The target is an SCP domain-containing protein from Biomphalaria.

Target sequence: MRNCGKLSDLPVWSLVLIVLFSRLGVSNSIELRRVLNVTSHRLVKRGTNGFSEEEKVAMVRAHNEARAKEGATDMLAMHWDDAIGSSAQAHADKCDFTHSTRSQRSNIGGHKVVGENLYYSTAKTVPKHALNAWYNEKKDYDFATTHCRLVCGHYTQIVWAKSYALGCGKKLCSTLTGAGAPRRNANYIVCQYGPAGNIIGDPMYIDGMACSECPPDRYCRESLCALEAFSRASYQSQLLVVCLLSVFVSLF

Starting minibinder sequence: MRIFYDNEAYEYYFKLYAKVQTAIENGDSEKAIELLENMTSEELRVYTHFKKQRLIHKLKGEDVMYI

Folding the sequences together gives this model.
């Protein structure tokens, strides 16, 4: 780690500030994440109609829980990607129930193409309702023959082993077009996936012992090939604290 | 043997479904019949899938679709 996430950029007095933050009761990485998450959530809400930070965490967890249940040798853990989230939100804001064009889904967050799932409901809606509806297509998929009885593309994208970046947007559309007659007060949810899955001719994942074929830079965690062997929350919180201390120190 | 992994192909069929539903909801029976009668067997099969999905949700008191 060589910058805000790199320990080599932290002078000795940064260690003193870490101790001071510990004494001020901000040493617990979980507590610090809660404080920062609340602040970010307020700022994001004022600038968007999108996913709150809590909703982002829940949606990533929902995807990873679904992916872990597949029993795949090579299933990558997903993480939230803000560039993909912004792209998905821009599409949700259109309140048009059609897929983004290929060009609108190209070159997002460092991915050549992102995949896309759309959902709407006029009933009371939470984001997990969309995941459940898409994932329910699994009942039509026969893994042994690799055949779908009719439509499985939302399910296969959710469990696409090589897709590791997730971003979603949502909008309460006073009018939603593109689904027949206009829909009033529709909860519109858009999720995008990097890199795009559903490549014709490629398997969605390899069946077998979980994590037995993780890429070399990944570790097995909860049946998923993750970037870290330990709790991501603990490690990232410690790096975040160090980054914040570095910024704080620059003011002194 | 046709499997719809590709969202672009899936969207083509959903747009066809939406055209028929728009015609029905507007009371334009002639347009709806024309669209239905001109479907290929595959188009009709996928249309029936969307119709079934919509009907199941409607019976649950929901107005839900996904693509």
């Amino acid at each position: 780690m060589r910058n805000c996430g790199k320990l080599s950029d932290l002078p000795v007095w940064s260690l003193v500030l870490i101790v001071l933050f510990s004494r001020l009761g901000v040493s617990n990485s979980i507590e610090l994440r809660r404080v920062l998450n609340v602040t970010s959530h307020r700022l994001v809400k004022r600038g968007t109609n999108g996913f709150s930070e809590e909703e982002k965490v829940a949606m990533v967890r929902a995807h990873n829980e679904a992916r872990a249940k597949e029993g795949a040798t090579d299933m990558l853990a997903m993480h939230w990607d803000d560039a993909i989230g912004s792209s998905a939100q821009a599409h949700a804001d259109k309140c048009d129930f059609t897929h983004s064009t290929r060009s609108q889904r190209s070159n997002i967050g460092g991915h050549k193409v992102v995949g896309e799932n759309l959902y709407y409901s006029t009933a009371k809606t939470v984001p997990k309702h969309a995941l459940n509806a898409w994932y329910n297509e699994k009942k039509d998929y026969d893994f042994a023959t690799t055949h779908c009885r009719l439509v499985c593309g939302h399910y296969t994208q959710i469990v696409w082993a090589k897709s590791y970046a997730l971003g979603c947007g949502k909008k309460l559309c006073s009018t939603l077009t593109g689904a027949g007659a206009p829909r009033r007060n529709a909860n519109y949810i858009v999720c995008q996936y990097g890199p795009a899955g559903n490549i014709i001719g490629d398997p969605m994942y390899i069946d077998g012992m979980a994590c037995s074929e993780c890429p070399p830079d990944r570790y097995c965690r909860e049946s998923l090939c993750a970037l870290e062997a330990f709790s991501r929350a603990s490690y990232q919180s410690q790096l975040l604290v160090v980054c914040l201390l570095s910024v704080f120190v620059s003011l002194f | 043997m046709r499997i719809f992994y590709d969202n672009e192909a899936y969207e083509y069929y959903f747009k066809l479904y939406a055209k028929v539903q728009t015609a029905i909801e507007n009371g334009d029976s002639e347009k709806a019949i024309e669209l239905l009668e001109n479907m290929t067997s595959e188009e009709l099969r996928v249309y029936t899938h969307f119709k079934k999905q919509r009907l199941i949700h409607k019976l649950k008191g929901e107005d839900v679709m996904y693509i």

All structures and binding effects described here are computed, and none was measured in an experiment.

## Candidate 1

The binder swaps Phe4→Asn/Glu11→Pro leave predicted binding about level with the starting design, which stays as the template, the best design so far. Position 4 lies in the N-terminal loop and position 11 in helix 1. Neither design can be placed reliably on the target, so contacts cannot explain the result.

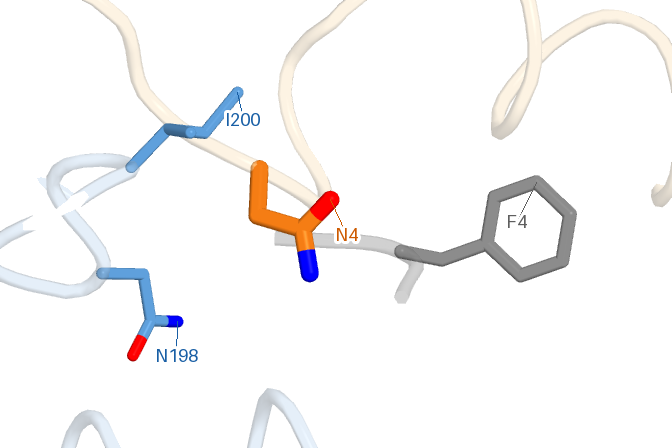
Phe4→Asn near target Asn198 and Ile200, with the old binder laid onto the new pose; close-ups show the old side chain in gray, the new in orange and target residues in blue. The close-ups each come from a single predicted structure, whose polar contacts are dashed; the text goes by what most predictions agree on, which may be fewer bonds.

## Candidate 2

Met1→His/Asp63→Val is predicted to impair binding and is dropped. The swaps make the first residue more polar and remove a negative charge from a loop near the C-terminus. With the binding mode still uncertain, the cause remains open.

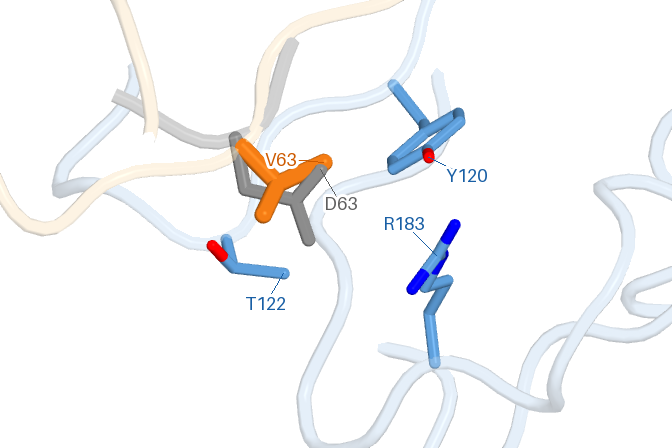
Asp63→Val with target Tyr120, Thr122 and Arg183.

## Candidate 3

With Phe14→Met/Asp63→Glu, the design is inferior by the score, and the template stands. Helix 1 trades an aromatic ring for a flexible chain, while the loop's acid grows by one methylene. There is no dependable complex in which to judge either change.

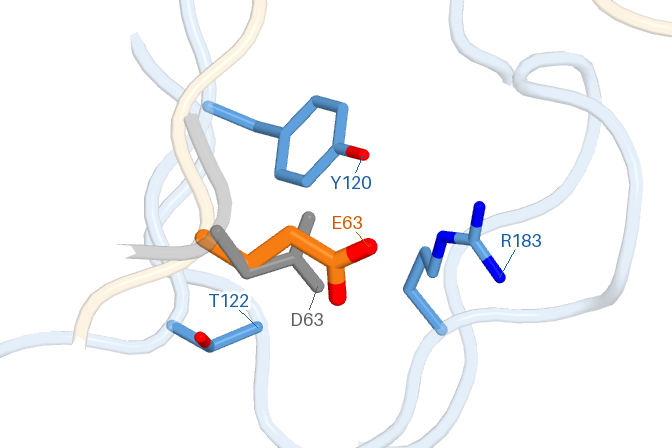
Asp63→Glu beside target Tyr120, Thr122 and Arg183.

## Candidate 4

Lys15→Arg/Asp63→Glu makes little difference to predicted binding and is not kept. Both swaps preserve charge, in helix 1 and the loop respectively. Since Glu63 also appears in candidate 3, Met14 may be the liability there, though the unresolved docking and the added Arg15 make this tentative.

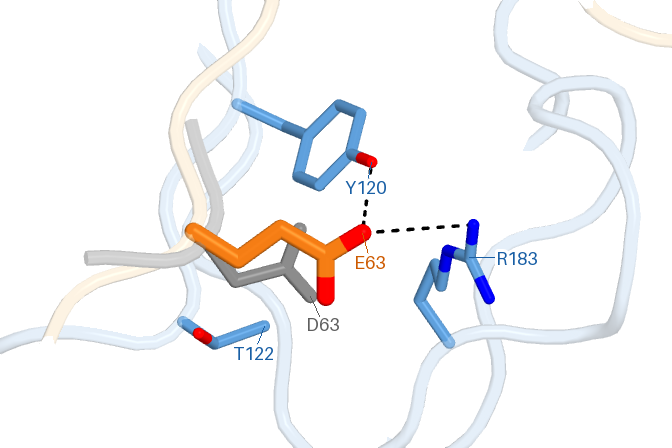
Asp63→Glu in this candidate, with target Tyr120, Thr122 and Arg183.

## Candidate 5

Predicted binding is essentially unchanged by Glu62→Tyr/Ile67→Leu, so the starting design remains the template. A loop acid becomes aromatic, and the last residue of the binder's strand stays hydrophobic but branches differently. The binder's placement is too uncertain to assign contacts.

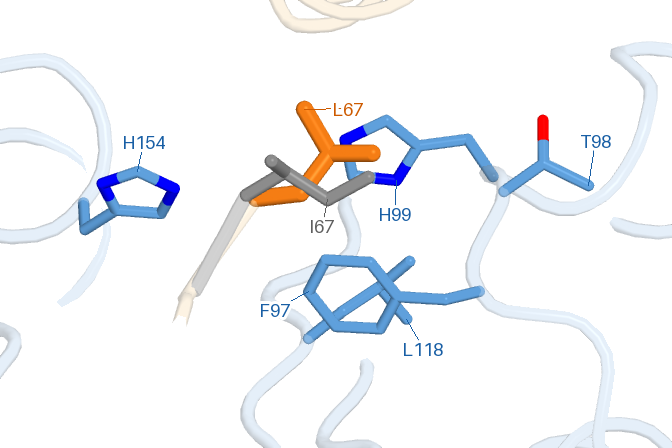
Ile67→Leu among target Phe97, His99, Leu118 and His154.

## Candidate 6

Glu11→Ser/His49→Tyr is predicted to improve binding and becomes the template.

The binder now takes a well-defined position. In helix 1, Ser11 hydrogen-bonds to target Thr98 and the backbone of His99. In helix 3, Tyr49 hydrogen-bonds to target Glu137 and rests against Leu150 and Val151. A short hydroxyl side chain plausibly suits a close approach to the target's loop, while tyrosine can serve an acid and a hydrophobic patch at once. The swaps arrive together, so neither earns sole credit.

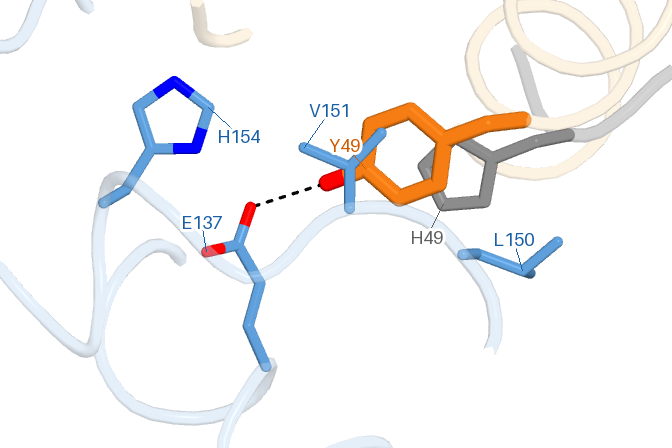
His49→Tyr with target Glu137, Leu150, Val151 and His154.

## Candidate 7

Ala18→Ile/Thr22→Tyr, both in helix 1, is predicted to boost binding greatly, and the pair is carried forward.

Ala18 touches target Ala179, whereas the larger Ile18 also covers Gly180. Thr22 lies against that glycine and hydrogen-bonds to its backbone, but Tyr22 finds no lasting partner. Binder Glu25 also loses its contact with target Ala181 and its salt bridge to Arg183. Farther away, binder Ile3, Phe4 and Val46 gain packing with target Tyr141, Ile200 and Val151, respectively. Better nonpolar fit across the interface may outweigh the lost polar bonds.

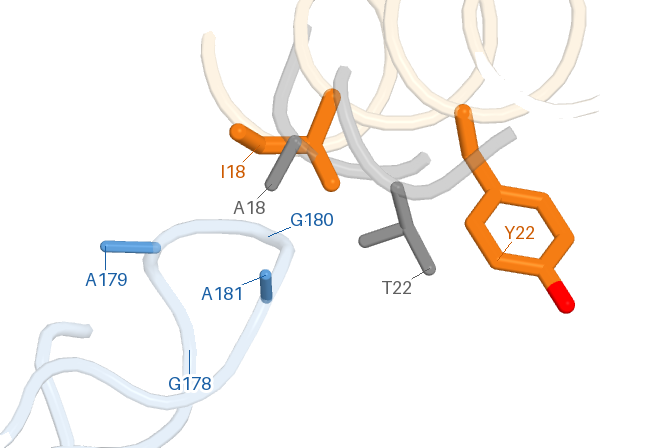
Ala18→Ile/Thr22→Tyr beside target Gly178, Ala179, Gly180 and Ala181.

## Candidate 8

Phe4→Ser/Val64→Leu is inferior to the template by the score and is set aside.

Phe4 lies against target Asn198, Ile199 and Ile200. Ser4 hydrogen-bonds to the Asn198 backbone but retains packing only with Ile200. Binder Ile3 also leaves target Tyr141, and binder Glu8 loses its salt bridge to target Arg105. In the strand, Leu64 meets target Tyr119 and Ser121 just as valine does, so the missing ring is the likelier cause.

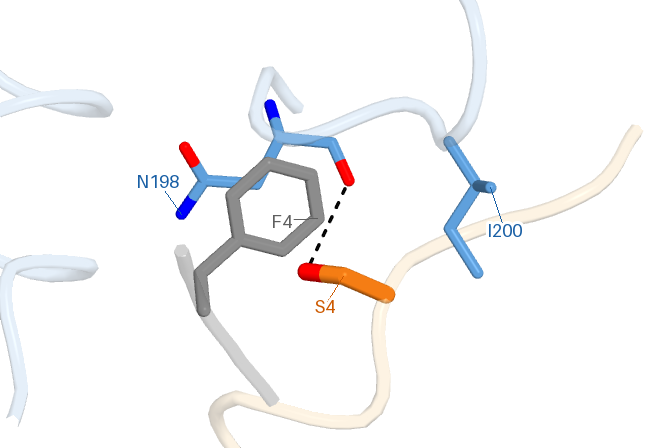
Phe4→Ser near target Asn198 and Ile200, with the old binder superimposed on the new pose.

## Candidate 9

Val46→Met/Ile67→Val is predicted to diminish binding sharply, and the template is retained.

The direct contacts say little about why. Met46 in helix 3 still touches target Val151. Val67 keeps the packing with target Phe97, His99 and Leu118, along with its backbone's bonds to Leu118 and His154. Elsewhere, binder Tyr49 gains contact with target His154, while Ser11 loses its hydrogen bonds to target Thr98 and His99. Altered side-chain sizes may shift how the whole binder sits.

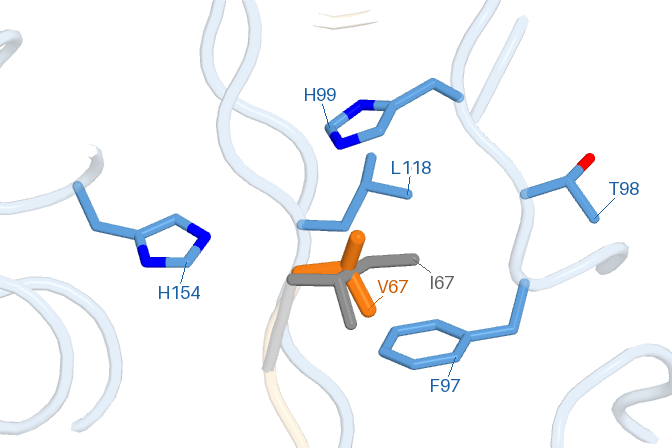
Ile67→Val among target Phe97, His99, Leu118 and His154.

## Candidate 10

By the score, Ile3→Val/Tyr49→His is on a par with the template and does not replace it.

Val3 preserves isoleucine's packing with target Tyr141 and Cys148 and its backbone bond to Cys152. His49 still touches target Glu137 and Val151, but gives up the Glu137 hydrogen bond and the Leu150 contact. New packing may compensate, as binder Thr48 meets target Leu150 and binder Tyr66 meets target Glu137 and His154. The hydroxyl of Tyr49 thus seems dispensable here, with a ring still in place.

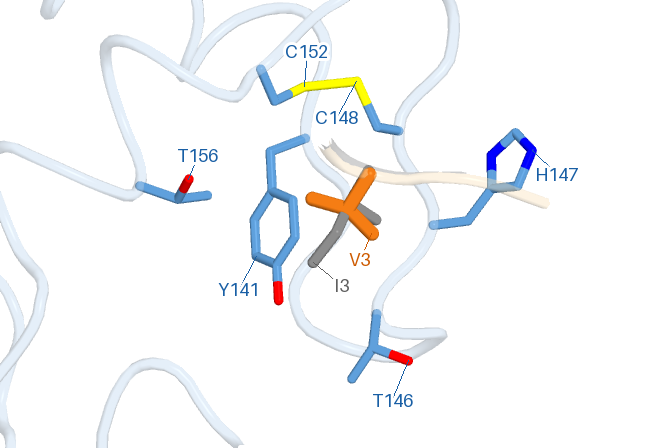
Ile3→Val with target Tyr141, Cys148, Cys152 and neighbors.

## Candidate 11

Ile3→Tyr/Phe50→Tyr is superior by the score and takes over as the template.

Position 3 changes partners, leaving target Tyr141, Cys148 and Cys152 for Arg102, Asn198 and Ile199, where a broad ring can lie against both polar and nonpolar groups. Its neighbors gain contacts too: binder Met1 touches target Ile199, Arg2 pairs its backbone with target Ile200, and Phe4 reaches target Thr156. Binder Asn7 loses a hydrogen bond to target Arg105. Position 50 in helix 3 has no persistent target contact before or after, so the rearranged loop is the more plausible source of the gain, although that is not isolated.

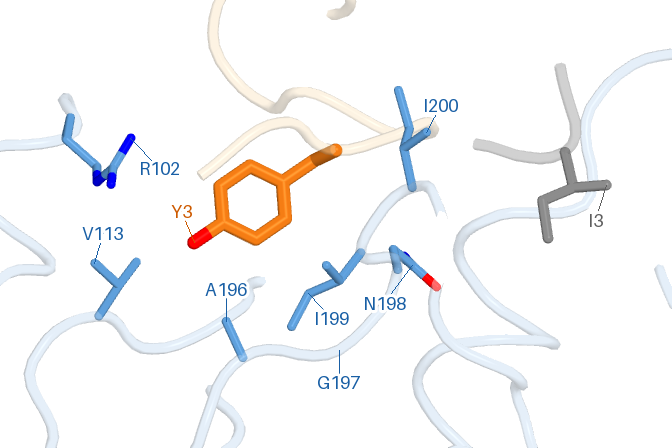
Ile3→Tyr near target Arg102, Asn198, Ile199 and Ile200, with the old binder laid onto the new pose.

## Candidate 12

Tyr49→Val/Met65→Phe is predicted to impair binding severely and is discarded.

Val49 keeps target Leu150 and Val151 but no longer reaches Glu137, and its helix 3 neighbors Arg45 and Val46 lose their packing on that hydrophobic patch. In the strand, Phe65 retains methionine's contacts with target Phe97 and Tyr120. New contacts from binder Tyr66 and Ile67 do not make up the difference. A loosened helix 3 is a reasonable explanation, though the rigid ring at 65 could also fit poorly.

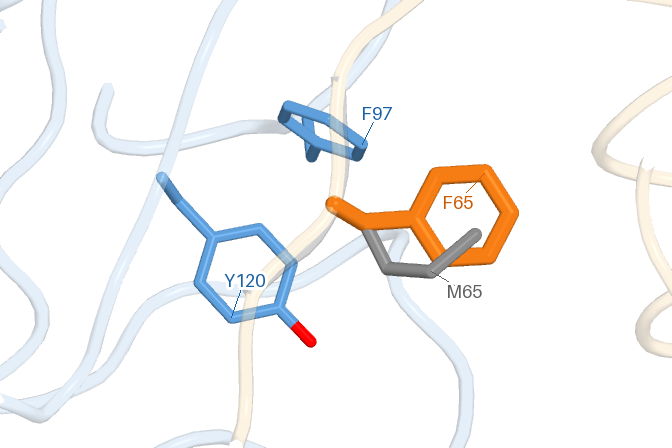
Met65→Phe with target Phe97 and Tyr120.

## Candidate 13

Phe4→Leu/Tyr49→Leu gives a design far inferior by the score, so the template holds.

Leu4 keeps the backbone bond to target Asn198 and packing with Asn198 and Ile200, but loses Thr156, Trp160 and Ile199. Leu49 touches only target Leu150, giving up Glu137 and Val151. Binder Ser11 also loses its bond to target Thr98. Hydrophobicity alone apparently cannot replace the reach and flat face of a ring at one or both positions.

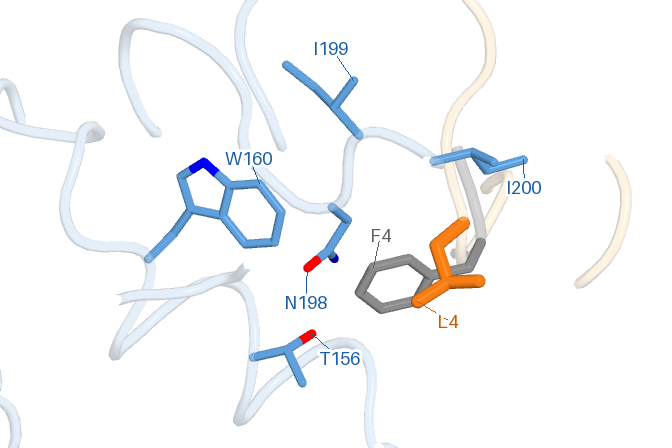
Phe4→Leu among target Thr156, Trp160, Asn198, Ile199 and Ile200.

## Candidate 14

Arg45→Glu/Met65→Gly is predicted to diminish binding greatly, and neither swap is kept.

In the template, Arg45 lies against target Leu150 and hydrogen-bonds to its backbone, while Met65 covers target Phe97 and Tyr120 and pairs with the Tyr120 backbone. The candidate has no reliable docking position. Glutamate lacks arginine's hydrogen-bond donors, and glycine removes a side chain while making the strand more flexible. Either could unsettle the interface.

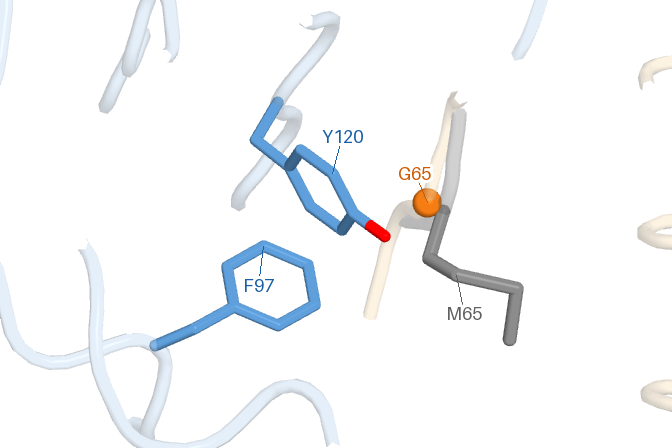
Met65→Gly beside target Phe97 and Tyr120.

## Candidate 15

With Tyr49→Val/Asp63→Leu, predicted binding is heavily impaired, and the template stays.

The binder's placement again becomes uncertain, so only the old contacts offer clues. Asp63 forms a salt bridge with target Arg183, a hydrogen bond with Tyr120 and a backbone pairing with Thr122. Leucine has a similar shape but no charge or polar tip. Losing these probably adds to the cost of removing the ring at 49, which reaches target Glu137.

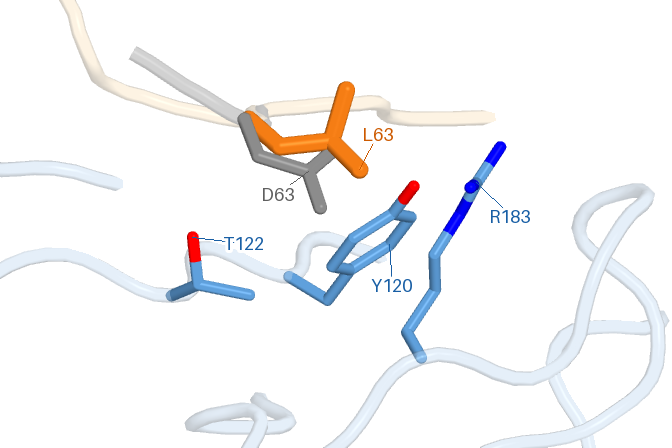
Asp63→Leu with target Tyr120, Thr122 and Arg183.

## Candidate 16

Tyr3→Lys/Ser11→Glu is markedly inferior by the score and is not adopted.

Lys3 only grazes target Asn198, Ile199 and Ile200, and its charge may be unwelcome near target Arg102, which tyrosine contacts. Binder Phe4 loses packing with target Thr156, Trp160 and Asn198. Glu11, the starting residue, still bonds to the target's His99 backbone but touches Thr98 without a hydrogen bond. Both swaps may contribute.

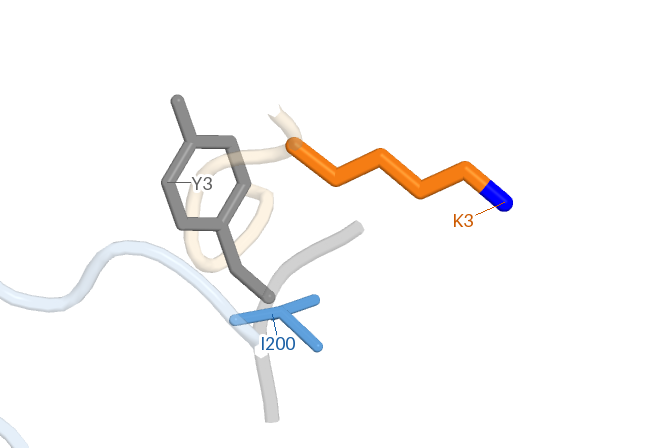
Tyr3→Lys near target Ile200, with the old binder superimposed on the new pose.

## Candidate 17

Phe4→Asp/Ile18→Phe is predicted to diminish binding steeply, leaving the template unchanged.

No trustworthy complex emerges. Aspartate puts a small charged group in place of the ring that meets target Trp160, Ile199 and Ile200, where burying a charge would likely be costly. Phenylalanine may also be too bulky for the spot that Ile18 occupies against target Ala179 and Gly180.

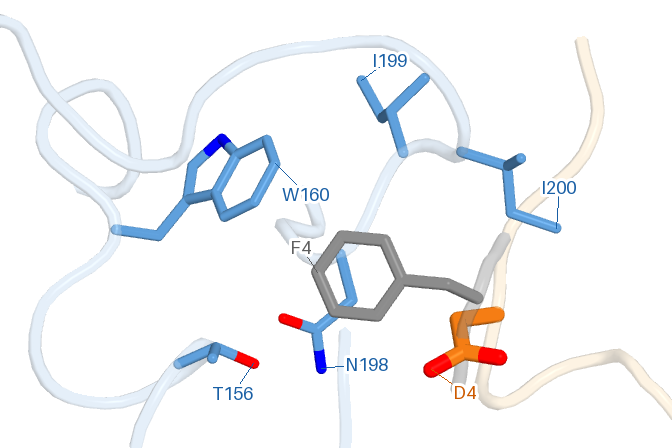
Phe4→Asp among target Thr156, Trp160, Asn198, Ile199 and Ile200.

## The resulting design

Candidate 11 is the best overall, far superior to the start by the score and with a confidently modelled interface. It carries Glu11→Ser/His49→Tyr, Ala18→Ile/Thr22→Tyr and Ile3→Tyr/Phe50→Tyr.

Final sequence: MRYFYDNEAYSYYFKLYIKVQYAIENGDSEKAIELLENMTSEELRVYTYYKKQRLIHKLKGEDVMYI

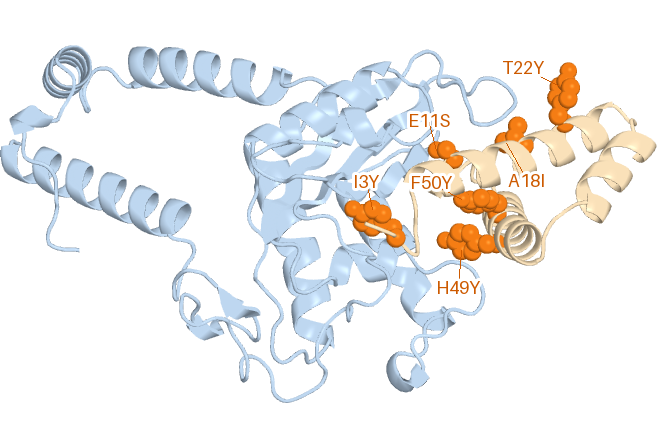
The whole final complex, with the target in pale blue, the binder in pale orange and side chains that differ from the start as orange spheres.

## What this target wants

Because every candidate combines swaps, preferences at single positions are inferences. The predictions favor aromatic residues in the binder's N-terminal loop, with Tyr3 and Phe4 lying along the target's Asn198–Ile200 segment and Phe4 extending to Thr156 and Trp160. In helix 1, they favor a small hydrogen-bonding residue at 11, facing target Thr98 and His99, and a medium-sized hydrophobe at 18, facing target Ala179 and Gly180.

In helix 3, they favor a ring at 49 that spans target Glu137 and Val151, with histidine apparently able to stand in for tyrosine, and they support keeping Arg45 beside target Leu150. At the C-terminus, the modelled binder pairs its backbone with target Leu118, Tyr120 and Thr122, supported by an acid at 63 near target Arg183 and by hydrophobic Met65 and Ile67 against target Phe97. Binder Tyr22 and Tyr50 make no stable target contact, so their value is unestablished.

Once this interface forms, the predictions argue against small, aliphatic or acidic replacements for Phe4, aliphatic residues at 49, and lysine at 3 together with glutamate at 11. They also disfavor designs that remove the charge at 63 or combine an acid at 45 with glycine at 65. Even modest size changes at 46 and 67 call for care, since predicted binding can fall sharply while those residues keep the same partners.